Fitting a nanobody to a Halomicrobium blue copper domain

The site on this blue (type 1) copper domain protein from Halomicrobium mixes hydrophobic side chains with acidic ones across strands, loops and a short helix. A binder has to cover the nonpolar surface without stripping water from carboxylates that it cannot pair.

Target sequence: MLGTGVLGGCLSDSRDRTIAVGPGHRTVFEPEAVTVPSGATITWVLKSDNHNVVPATVPAGSDWEGTPGRPSITYGSGYSYETTFTISGTYDYFCQPHVDAGMTGSVVVE

Starting nanobody: QVQLQESGGGLVQPGGSLRLSCAASGRTDNVILSSWFRQAPGKEREFVATAAGIKDRTFYADSVQGRFTVSRDNAKNTVYLQMNSLKPEDTAVYYCAIIISAARRGRRLYWGQGTQVTVSS

Predicted complex (target, then binder):
């Protein structure tokens, strides 16, 4: 996305990020870590089956719960989950069925 | 480096209880997950329980929900698995694993050596 800078007119919001979940049937979040400004929207898109996004550690005051339902509930390829982060800090998360593969990620909100 | 050592396994009758411990040594700052897995002979390793963050979130496999409790003592760098109402199907080698966040970039997964739990029928 090409943004027009403030000097050139309206701002483009290039701060939103998309995270692939299980691309190529690999047990990873891709990218594994992102840094975004407060107010950015992060979208997780499942590229294979049997995944979820479960918060491990969140900043004080955050109510982020990750993918809907109990942490044992998983989703399949094509499912999309998004949220907007406002509280600054580090949000660590994991995929519960694939902890043994180290399937974890983080969002750093500035 | 981080080293993990499980203990507390053994032989127990159905309906009995065991408490497993996993003591971590080395550089253990920024642990984000402390997990238990198990593997029975001829079967794939399976998830049992995870303690996430600093004691505020725990997660369990459906097969152990309500019977097992995971906890962490941060002062001792030790994660525990209390196993109640044990069944022959719980017989397995139990492994602890931790995931440590190294600053902003790396994640490191460490495994213990395993401890045998045998539930005789």
């Amino acid at each position: 996305m090409l943004g027009t800078g403030v000097l050139g007119g309206c701002l483009s919001d290039s701060r939103d990020r998309t995270i692939a979940v299980g691309p190529g049937h690999r047990t990873v979040f891709e990218p594994e870590a992102v840094t975004v400004p407060s107010g950015a929207t992060i979208t997780w898109v499942l590229k294979s089956d049997n995944h979820n996004v479960v918060p491990a550690t969140v900043p004080a005051g955050s109510d982020w719960e990750g993918t809907p339902g109990r942490p044992s509930i998983t989703y399949g390829s094509g499912y999309s989950y998004e949220t907007t982060f406002t509280i600054s800090g580090t949000y660590d998360y994991f995929c519960q069925p694939h902890v043994d593969a180290g399937m974890t990620g983080s969002v750093v909100v500035e | 480096q981080v080293q993990l050592q499980e203990s507390g396994g053994g032989l127990v009758q159905p309906g009995g209880s065991l408490r497993l411990s996993c003591a971590a040594s080395g550089r253990t700052d920024n642990v984000i997950l402390s997990s238990w897995f198990r593997q029975a002979p001829g079967k794939e390793r399976e998830f049992v329980a995870t303690a996430a963050g600093i004691k505020d979130r725990t997660f369990y496999a459906d097969s152990v929900q309500g019977r097992f409790t995971v906890s962490r003592d941060n002062a001792k760098n030790t994660v525990y698995l209390q196993m109640n109402s044990l069944k022959p199907e719980d017989t397995a080698v139990y492994y602890c694993a931790i995931i440590i966040s190294a600053a902003r970039r790396g994640r490191r997964l460490y495994w213990g050596q395993g401890t045998q739990v045998t539930v005789s029928s």

All structures and binding effects described here were computed, and experiments would be needed to confirm them. Numbering is sequential along each chain and follows no antibody scheme.

At the start, the binder's Leu33 and Phe59 lay against target Phe94. Its framework residues Phe37, Arg45 and Trp111 gathered around target Asp100, and Arg107 in CDR3 paired with target Asp92. Every replacement was made in the nanobody, on the best design so far, called the parent.

The first design combined Ser35Trp in CDR1 with Arg57Ile in CDR2. The serine had grazed target Val99, and the arginine had brushed target Pro55, Ala56 and Trp64. The pair scored below the parent. No reliable binding geometry emerged, so crowding by the tryptophan and loss of the positive charge both remained possible causes.

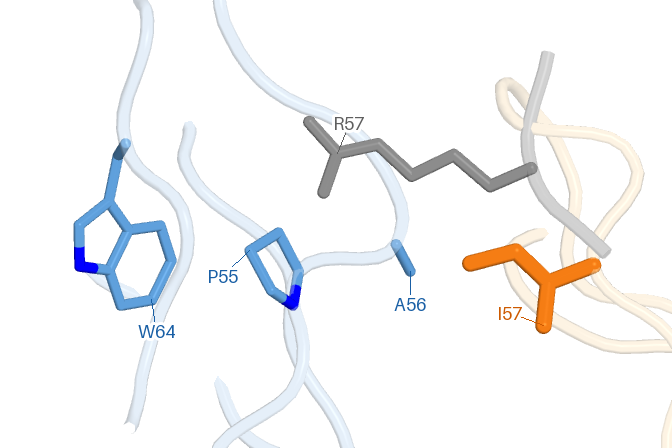
Binder Arg57Ile beside target Pro55, Ala56 and Trp64, with the old side chain gray, the new one orange and the target's residues blue. Only one of the repeated predictions is pictured each time, with dashes for its possible hydrogen bonds; the text counts only contacts that most of the models share.

Leu33Phe was next tried with Arg57Ala. The CDR1 leucine had rested on target Phe94 and Val99, while the arginine had only its light contacts around target Pro55. This design was predicted to bind far worse and could not be placed with confidence. A rigid ring may have fitted the leucine's space poorly, though its effect could not be separated from removing the arginine.

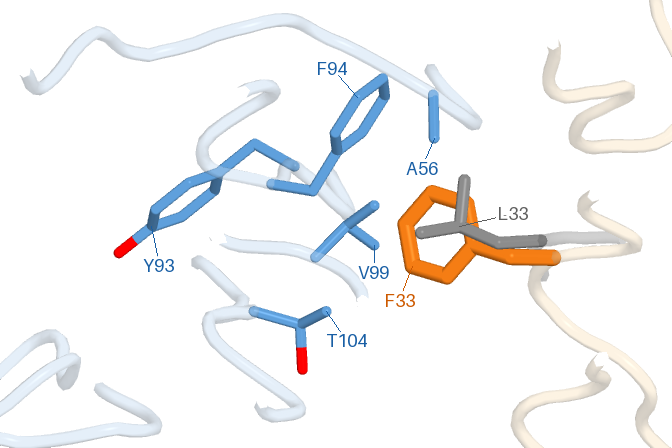
Binder Leu33Phe with target Ala56, Tyr93, Phe94, Val99 and Thr104.

Ser35Asn and Phe59Thr changed the serine near target Val99 and the CDR2 ring that spanned target Val54, Pro71 and Phe94. The prediction came out about level with the parent, which was kept. Asn35 still grazed the valine, and Thr59 retained only the proline contact. Binder Leu33 lost target Val99, but binder Phe47 picked it up and binder Arg57 settled on target Pro55, perhaps compensating.

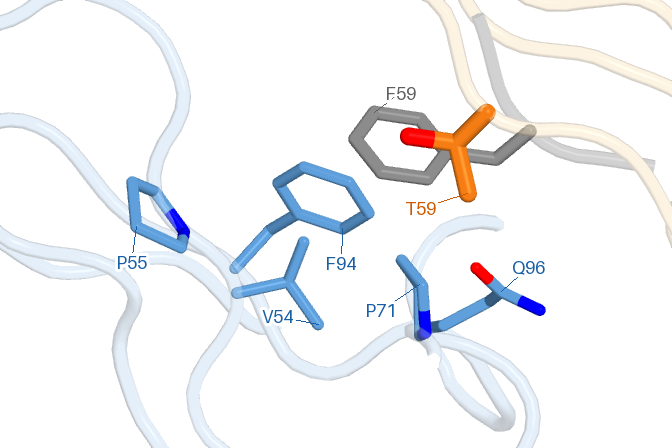
Binder Phe59Thr with target Val54, Pro71 and Phe94.

Ala52Glu and Gly53Trp enlarged neighboring CDR2 residues. The alanine had sat against target Ala56, and the glycine had skimmed target Ala56 and Thr57. The design came out far behind in the prediction, with no dependable placement. Either an indole so close to the target or another carboxylate facing an acidic protein could plausibly have been responsible.

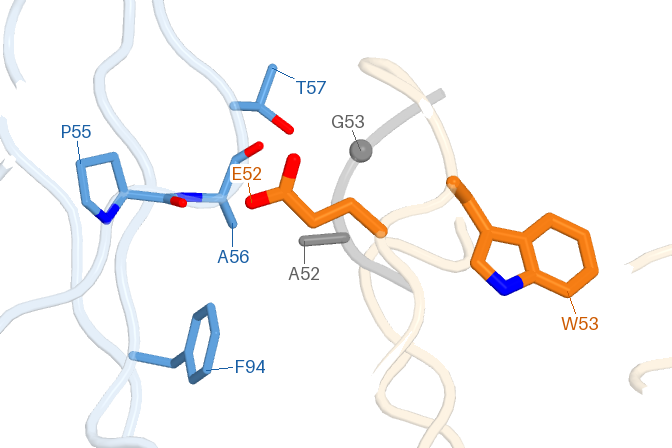
Binder Ala52Glu and Gly53Trp with target Pro55, Ala56, Thr57 and Phe94.

Another design brought together Ile32Trp, Ala52Trp and Asp56Leu. The isoleucine had leaned on target Asp92 and the alanine on target Ala56, while the aspartate had no regular partner. It was a far poorer predicted binder, and its orientation was uncertain. Two tryptophans at positions already touching the target probably demanded more room than was available.

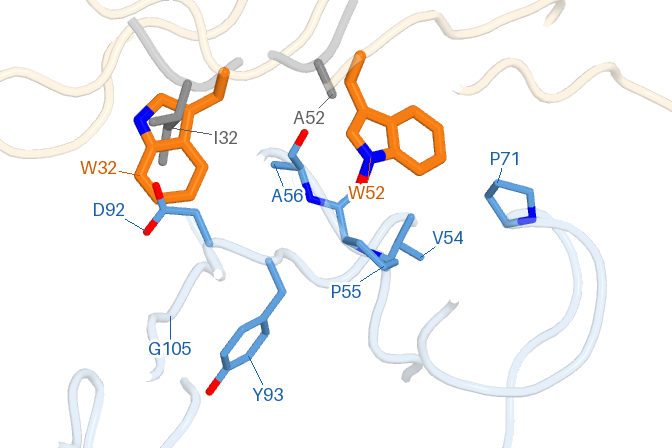
Binder Ala52Trp and Ile32Trp among target residues including Ala56, Pro71 and Asp92.

Ser35Tyr came with Arg105Lys, changing the serine beside target Val99 and a CDR3 arginine with no lasting contact. The combination was predicted to bind more weakly and gave no trustworthy complex. Both designs with an aromatic residue at binder position 35 had now fallen behind while the one with asparagine held level, which suggested limited space there.

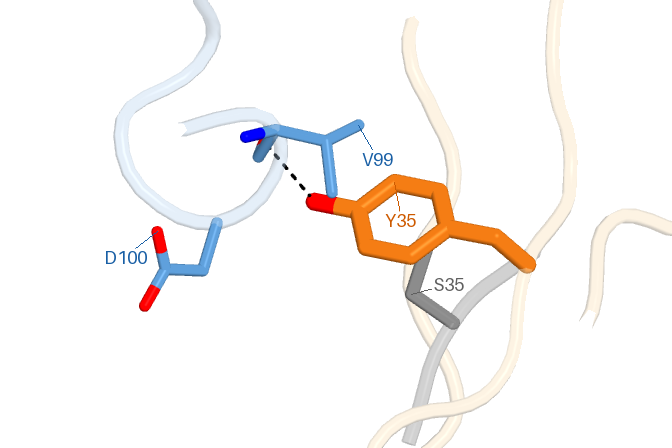
Binder Ser35Tyr with target Val99 and Asp100.

Ala52Val, Ser101Arg and Arg107Lys were then made together. The alanine had touched target Ala56, and the serine had no consistent contact. The arginine had formed a salt bridge to target Asp92 and hydrogen bonds to target Thr104 and the Gly105 backbone. This design scored above the parent and took its place.

Val52 now reached target Phe94 as well as Ala56, suggesting that a modest nonpolar extension fitted where glutamate and tryptophan may not have. Binder Arg101 and Lys107 both paired with target Asp92, and the lysine hydrogen-bonded to target Ser106 and the Gly105 backbone. Added packing and added charge pairing could each have helped.

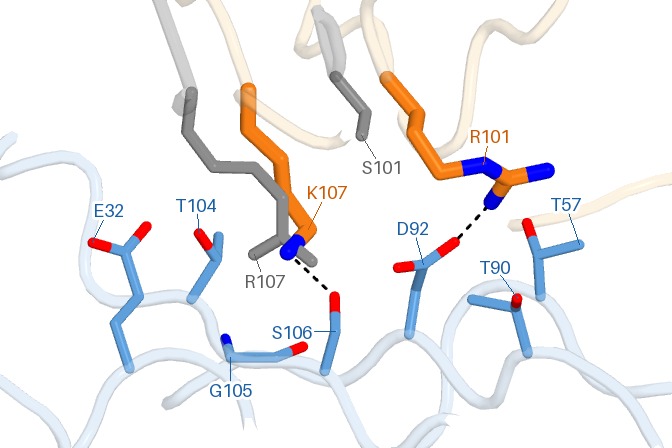
Binder Arg107Lys and Ser101Arg near target Thr90, Asp92, Thr104, Gly105 and Ser106.

On that parent, Lys55Arg in CDR2 and Arg104Val in CDR3 replaced two residues that had no persistent hold on the target. The result was predicted to bind far more tightly, and both replacements were carried forward. Neither new side chain made a stable contact. Elsewhere, binder Arg108 gained a salt bridge to target Glu32, while binder Lys107 lost its packing on target Thr104 and its bond to Ser106. CDR3 may have rearranged, but the contacts did not readily explain so large a gain.

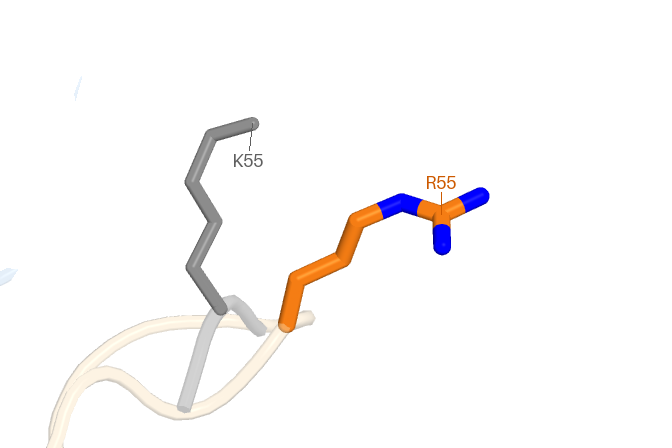
Binder Lys55Arg, with no target residue near enough to draw.

Ile54Ala and Arg105Pro likewise changed loop residues without regular target partners. This design came out ahead in the prediction and became the parent. Ala54 lightly touched target Ala56 and Thr57, and Pro105 remained unengaged. The backbone of binder Ala102 gained a hydrogen bond to target Ser106, while binder Phe47 left target Gln96. Proline may have steadied CDR3, or the smaller alanine may have let CDR2 approach more closely.

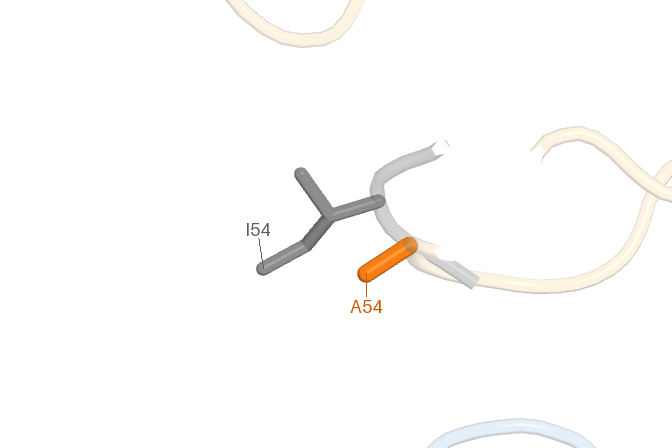
Binder Ile54Ala, with no target residue within drawing range.

Ala102Leu and Arg108Lys altered CDR3 again. Besides its backbone bond to target Ser106, the alanine had nestled against target Glu32 and Gly105, and the arginine had paired with that same glutamate. Predicted binding was essentially unchanged, so the parent stayed. Neither new residue held a contact, and binder Ala103 also lost its backbone bond to target Ser106. Binder Pro105, however, met target Glu32 and Ala33, and binder Gly53 formed a backbone hydrogen bond with target Ala56, possibly balancing the losses.

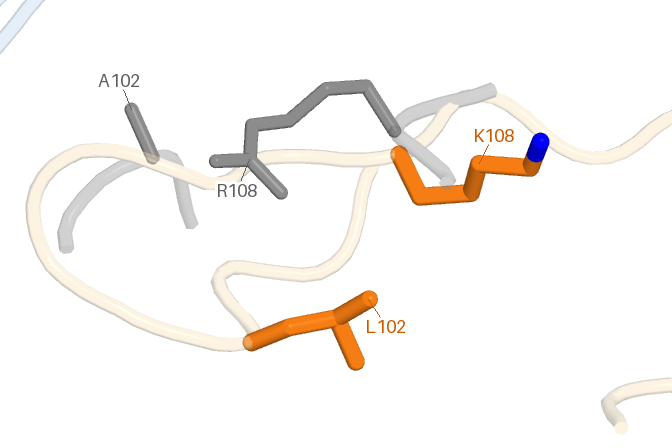
Binder Ala102Leu and Arg108Lys, with the old binder laid onto the new pose and no target residue close enough to show.

Arg55Gly, Ala102Arg and Ala103Ser followed. In this parent, Arg55 lay on target Val58 and hydrogen-bonded to the backbone of target Ser62, while both alanines bonded through their backbones to target Ser106. The design was a poorer predicted binder. The nanobody shifted, none of the new residues kept a steady contact, and binder Val52 lost target Phe94. Gains elsewhere, including binder Leu33 on target Val99, apparently did not make up for releasing parts of both loops.

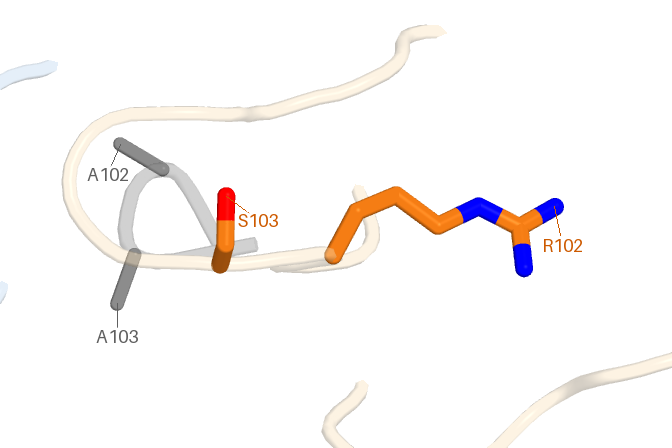
Binder Ala102Arg and Ala103Ser, with the old binder superposed on the new pose and no target residue near enough to draw.

Arg57Ser and Arg108Asp replaced arginines that by now formed salt bridges to target Glu65 and Glu32, respectively. This design scored far below the parent. Ser57 found no partner, and Asp108, although hydrogen-bonded to target Thr104, put a negative charge close to target Glu32. Losing both ion pairs while introducing repulsion was the likely cause.

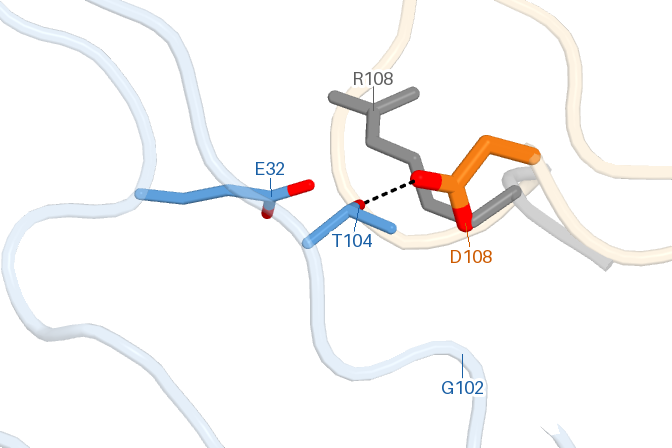
Binder Arg108Asp with target Glu32, Gly102 and Thr104.

Leu33Tyr and Gly53Ala changed the leucine resting on target Phe94 and the glycine skimming target Ala56 and Thr57. The pair was predicted to bind worse. Yet Tyr33 reached target Phe94 and Val99, and binder Ala53 and Ala54 both made backbone hydrogen bonds to target Ala56. Losses elsewhere may have outweighed these gains: binder Phe37 left target Val99, binder Ile99 left target Gly102, and binder Arg55 lost its bond to target Ser62.

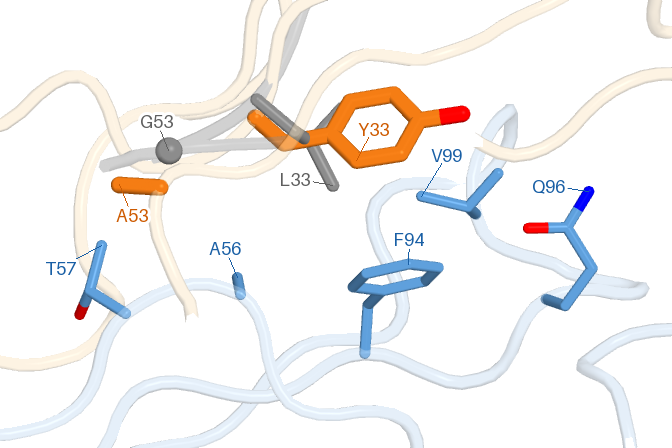
Binder Leu33Tyr and Gly53Ala with target Ala56, Thr57, Phe94, Gln96 and Val99.

Arg55Lys was paired with Ala102Ser. The arginine had engaged target Val58 and Ser62, and the alanine target Glu32, Gly105 and Ser106. The design came out behind in the prediction. Neither replacement maintained those contacts, and binder Ala103 lost its backbone bond too. Positive charge alone seemed insufficient to hold position 55 on the target, and even a hydroxyl may have disturbed the fit at 102, though neither change was isolated.

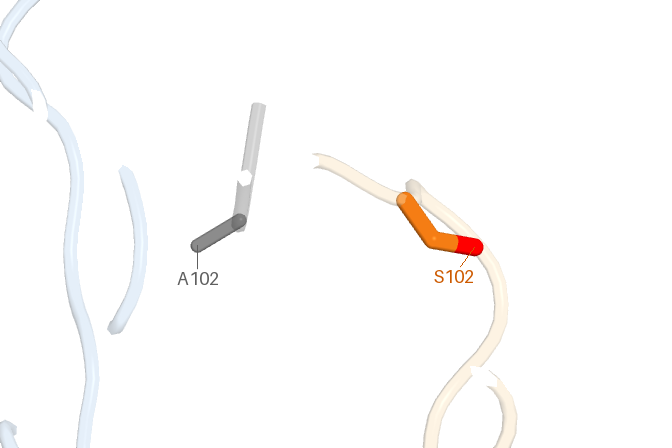
Binder Ala102Ser, with the old binder overlaid on the new pose and no target residue within drawing range.

Leu33Gly, Arg101Met and Ala102Phe were tried together. The leucine had covered target Phe94, the arginine had lain on target Thr90 while pairing with Asp92, and the alanine had fitted against target Glu32 and Gly105. This design was predicted to bind far more weakly, and no convincing complex was obtained. Lost hydrophobic packing, a lost salt bridge and added bulk could all have contributed.

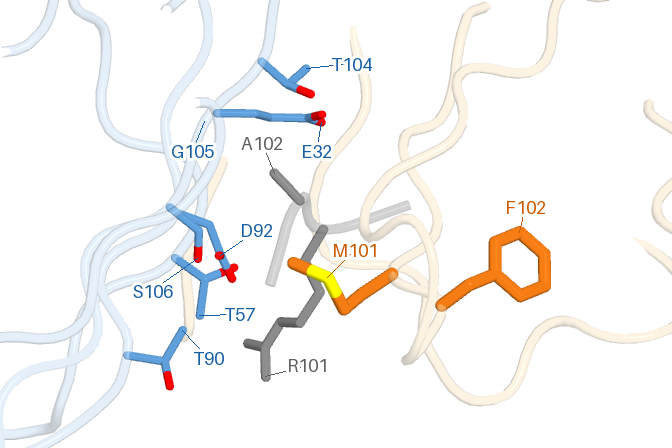
Binder Arg101Met and Ala102Phe among target residues including Glu32, Thr90, Asp92 and Ser106.

Leu33Asp, Arg55Leu and Arg57Ser replaced the leucine on target Phe94, the arginine at target Val58 and Ser62, and the arginine paired with target Glu65. The design came out far behind in the prediction. Its placement was unreliable, but putting a carboxylate against an aromatic patch while removing two positive charges probably suited this surface poorly.

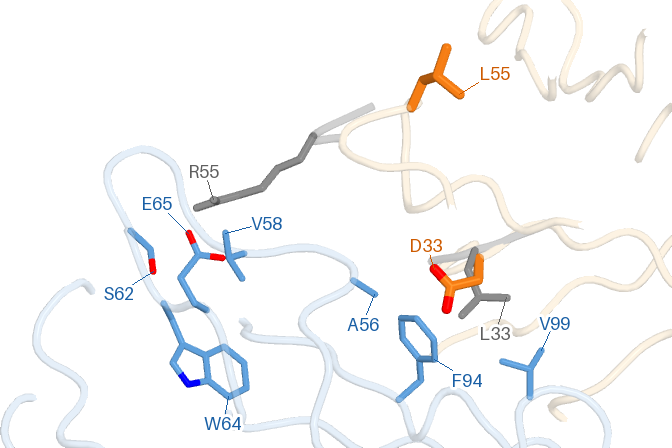
Binder Leu33Asp and Arg55Leu laid onto the parent's pose, near target Val58, Ser62, Glu65, Phe94 and Val99.

The best design overall was the parent established by Ile54Ala and Arg105Pro, which also carried Ala52Val, Lys55Arg, Ser101Arg, Arg104Val and Arg107Lys. It was a far better predicted binder than the starting nanobody, with a confidently modelled interface.

Its sequence: QVQLQESGGGLVQPGGSLRLSCAASGRTDNVILSSWFRQAPGKEREFVATAVGARDRTFYADSVQGRFTVSRDNAKNTVYLQMNSLKPEDTAVYYCAIIIRAAVPGKRLYWGQGTQVTVSS

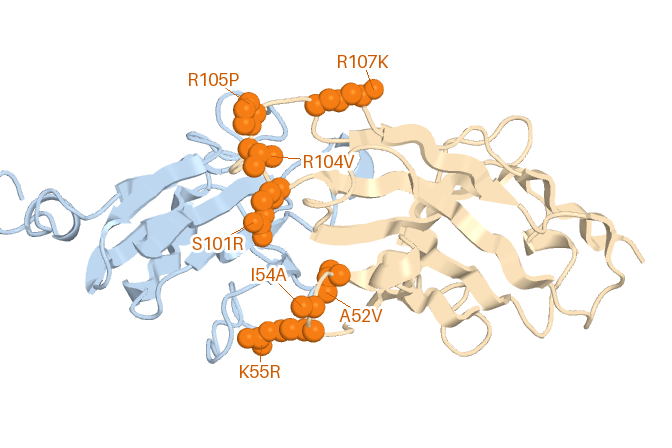
The whole final complex, with the target pale blue, the binder pale orange and side chains that differ from the start as orange spheres.

The predictions favored a hydrophobic center of moderate bulk. Binder Leu33, Val52 and Phe59 shared target Phe94, with binder Ile32 and Ile99 alongside, although threonine was tolerated at 59 in one combination. The binder's Phe37, Arg45, Leu109 and Trp111 surrounded target Asp100 but were never varied.

Around that center, the predictions favored arginines at binder positions 57, 101 and 108, facing target Glu65, Asp92 and Glu32, and another at 55 reaching the target's Ser62 backbone. Alanines at binder positions 102 and 103 presented the CDR3 backbone to target Ser106, though a design with Leu102 and Lys108 held level with different contacts. Binder Val104 and Pro105 accompanied gains without steady contacts, so loop shape may also have mattered. Because replacements always came in groups, the cautions remained inferences: the predictions disfavored aromatic residues at binder positions 33 and 35, tryptophan at 32, 52 or 53, and new acidic side chains against either the hydrophobic center or the target's carboxylates.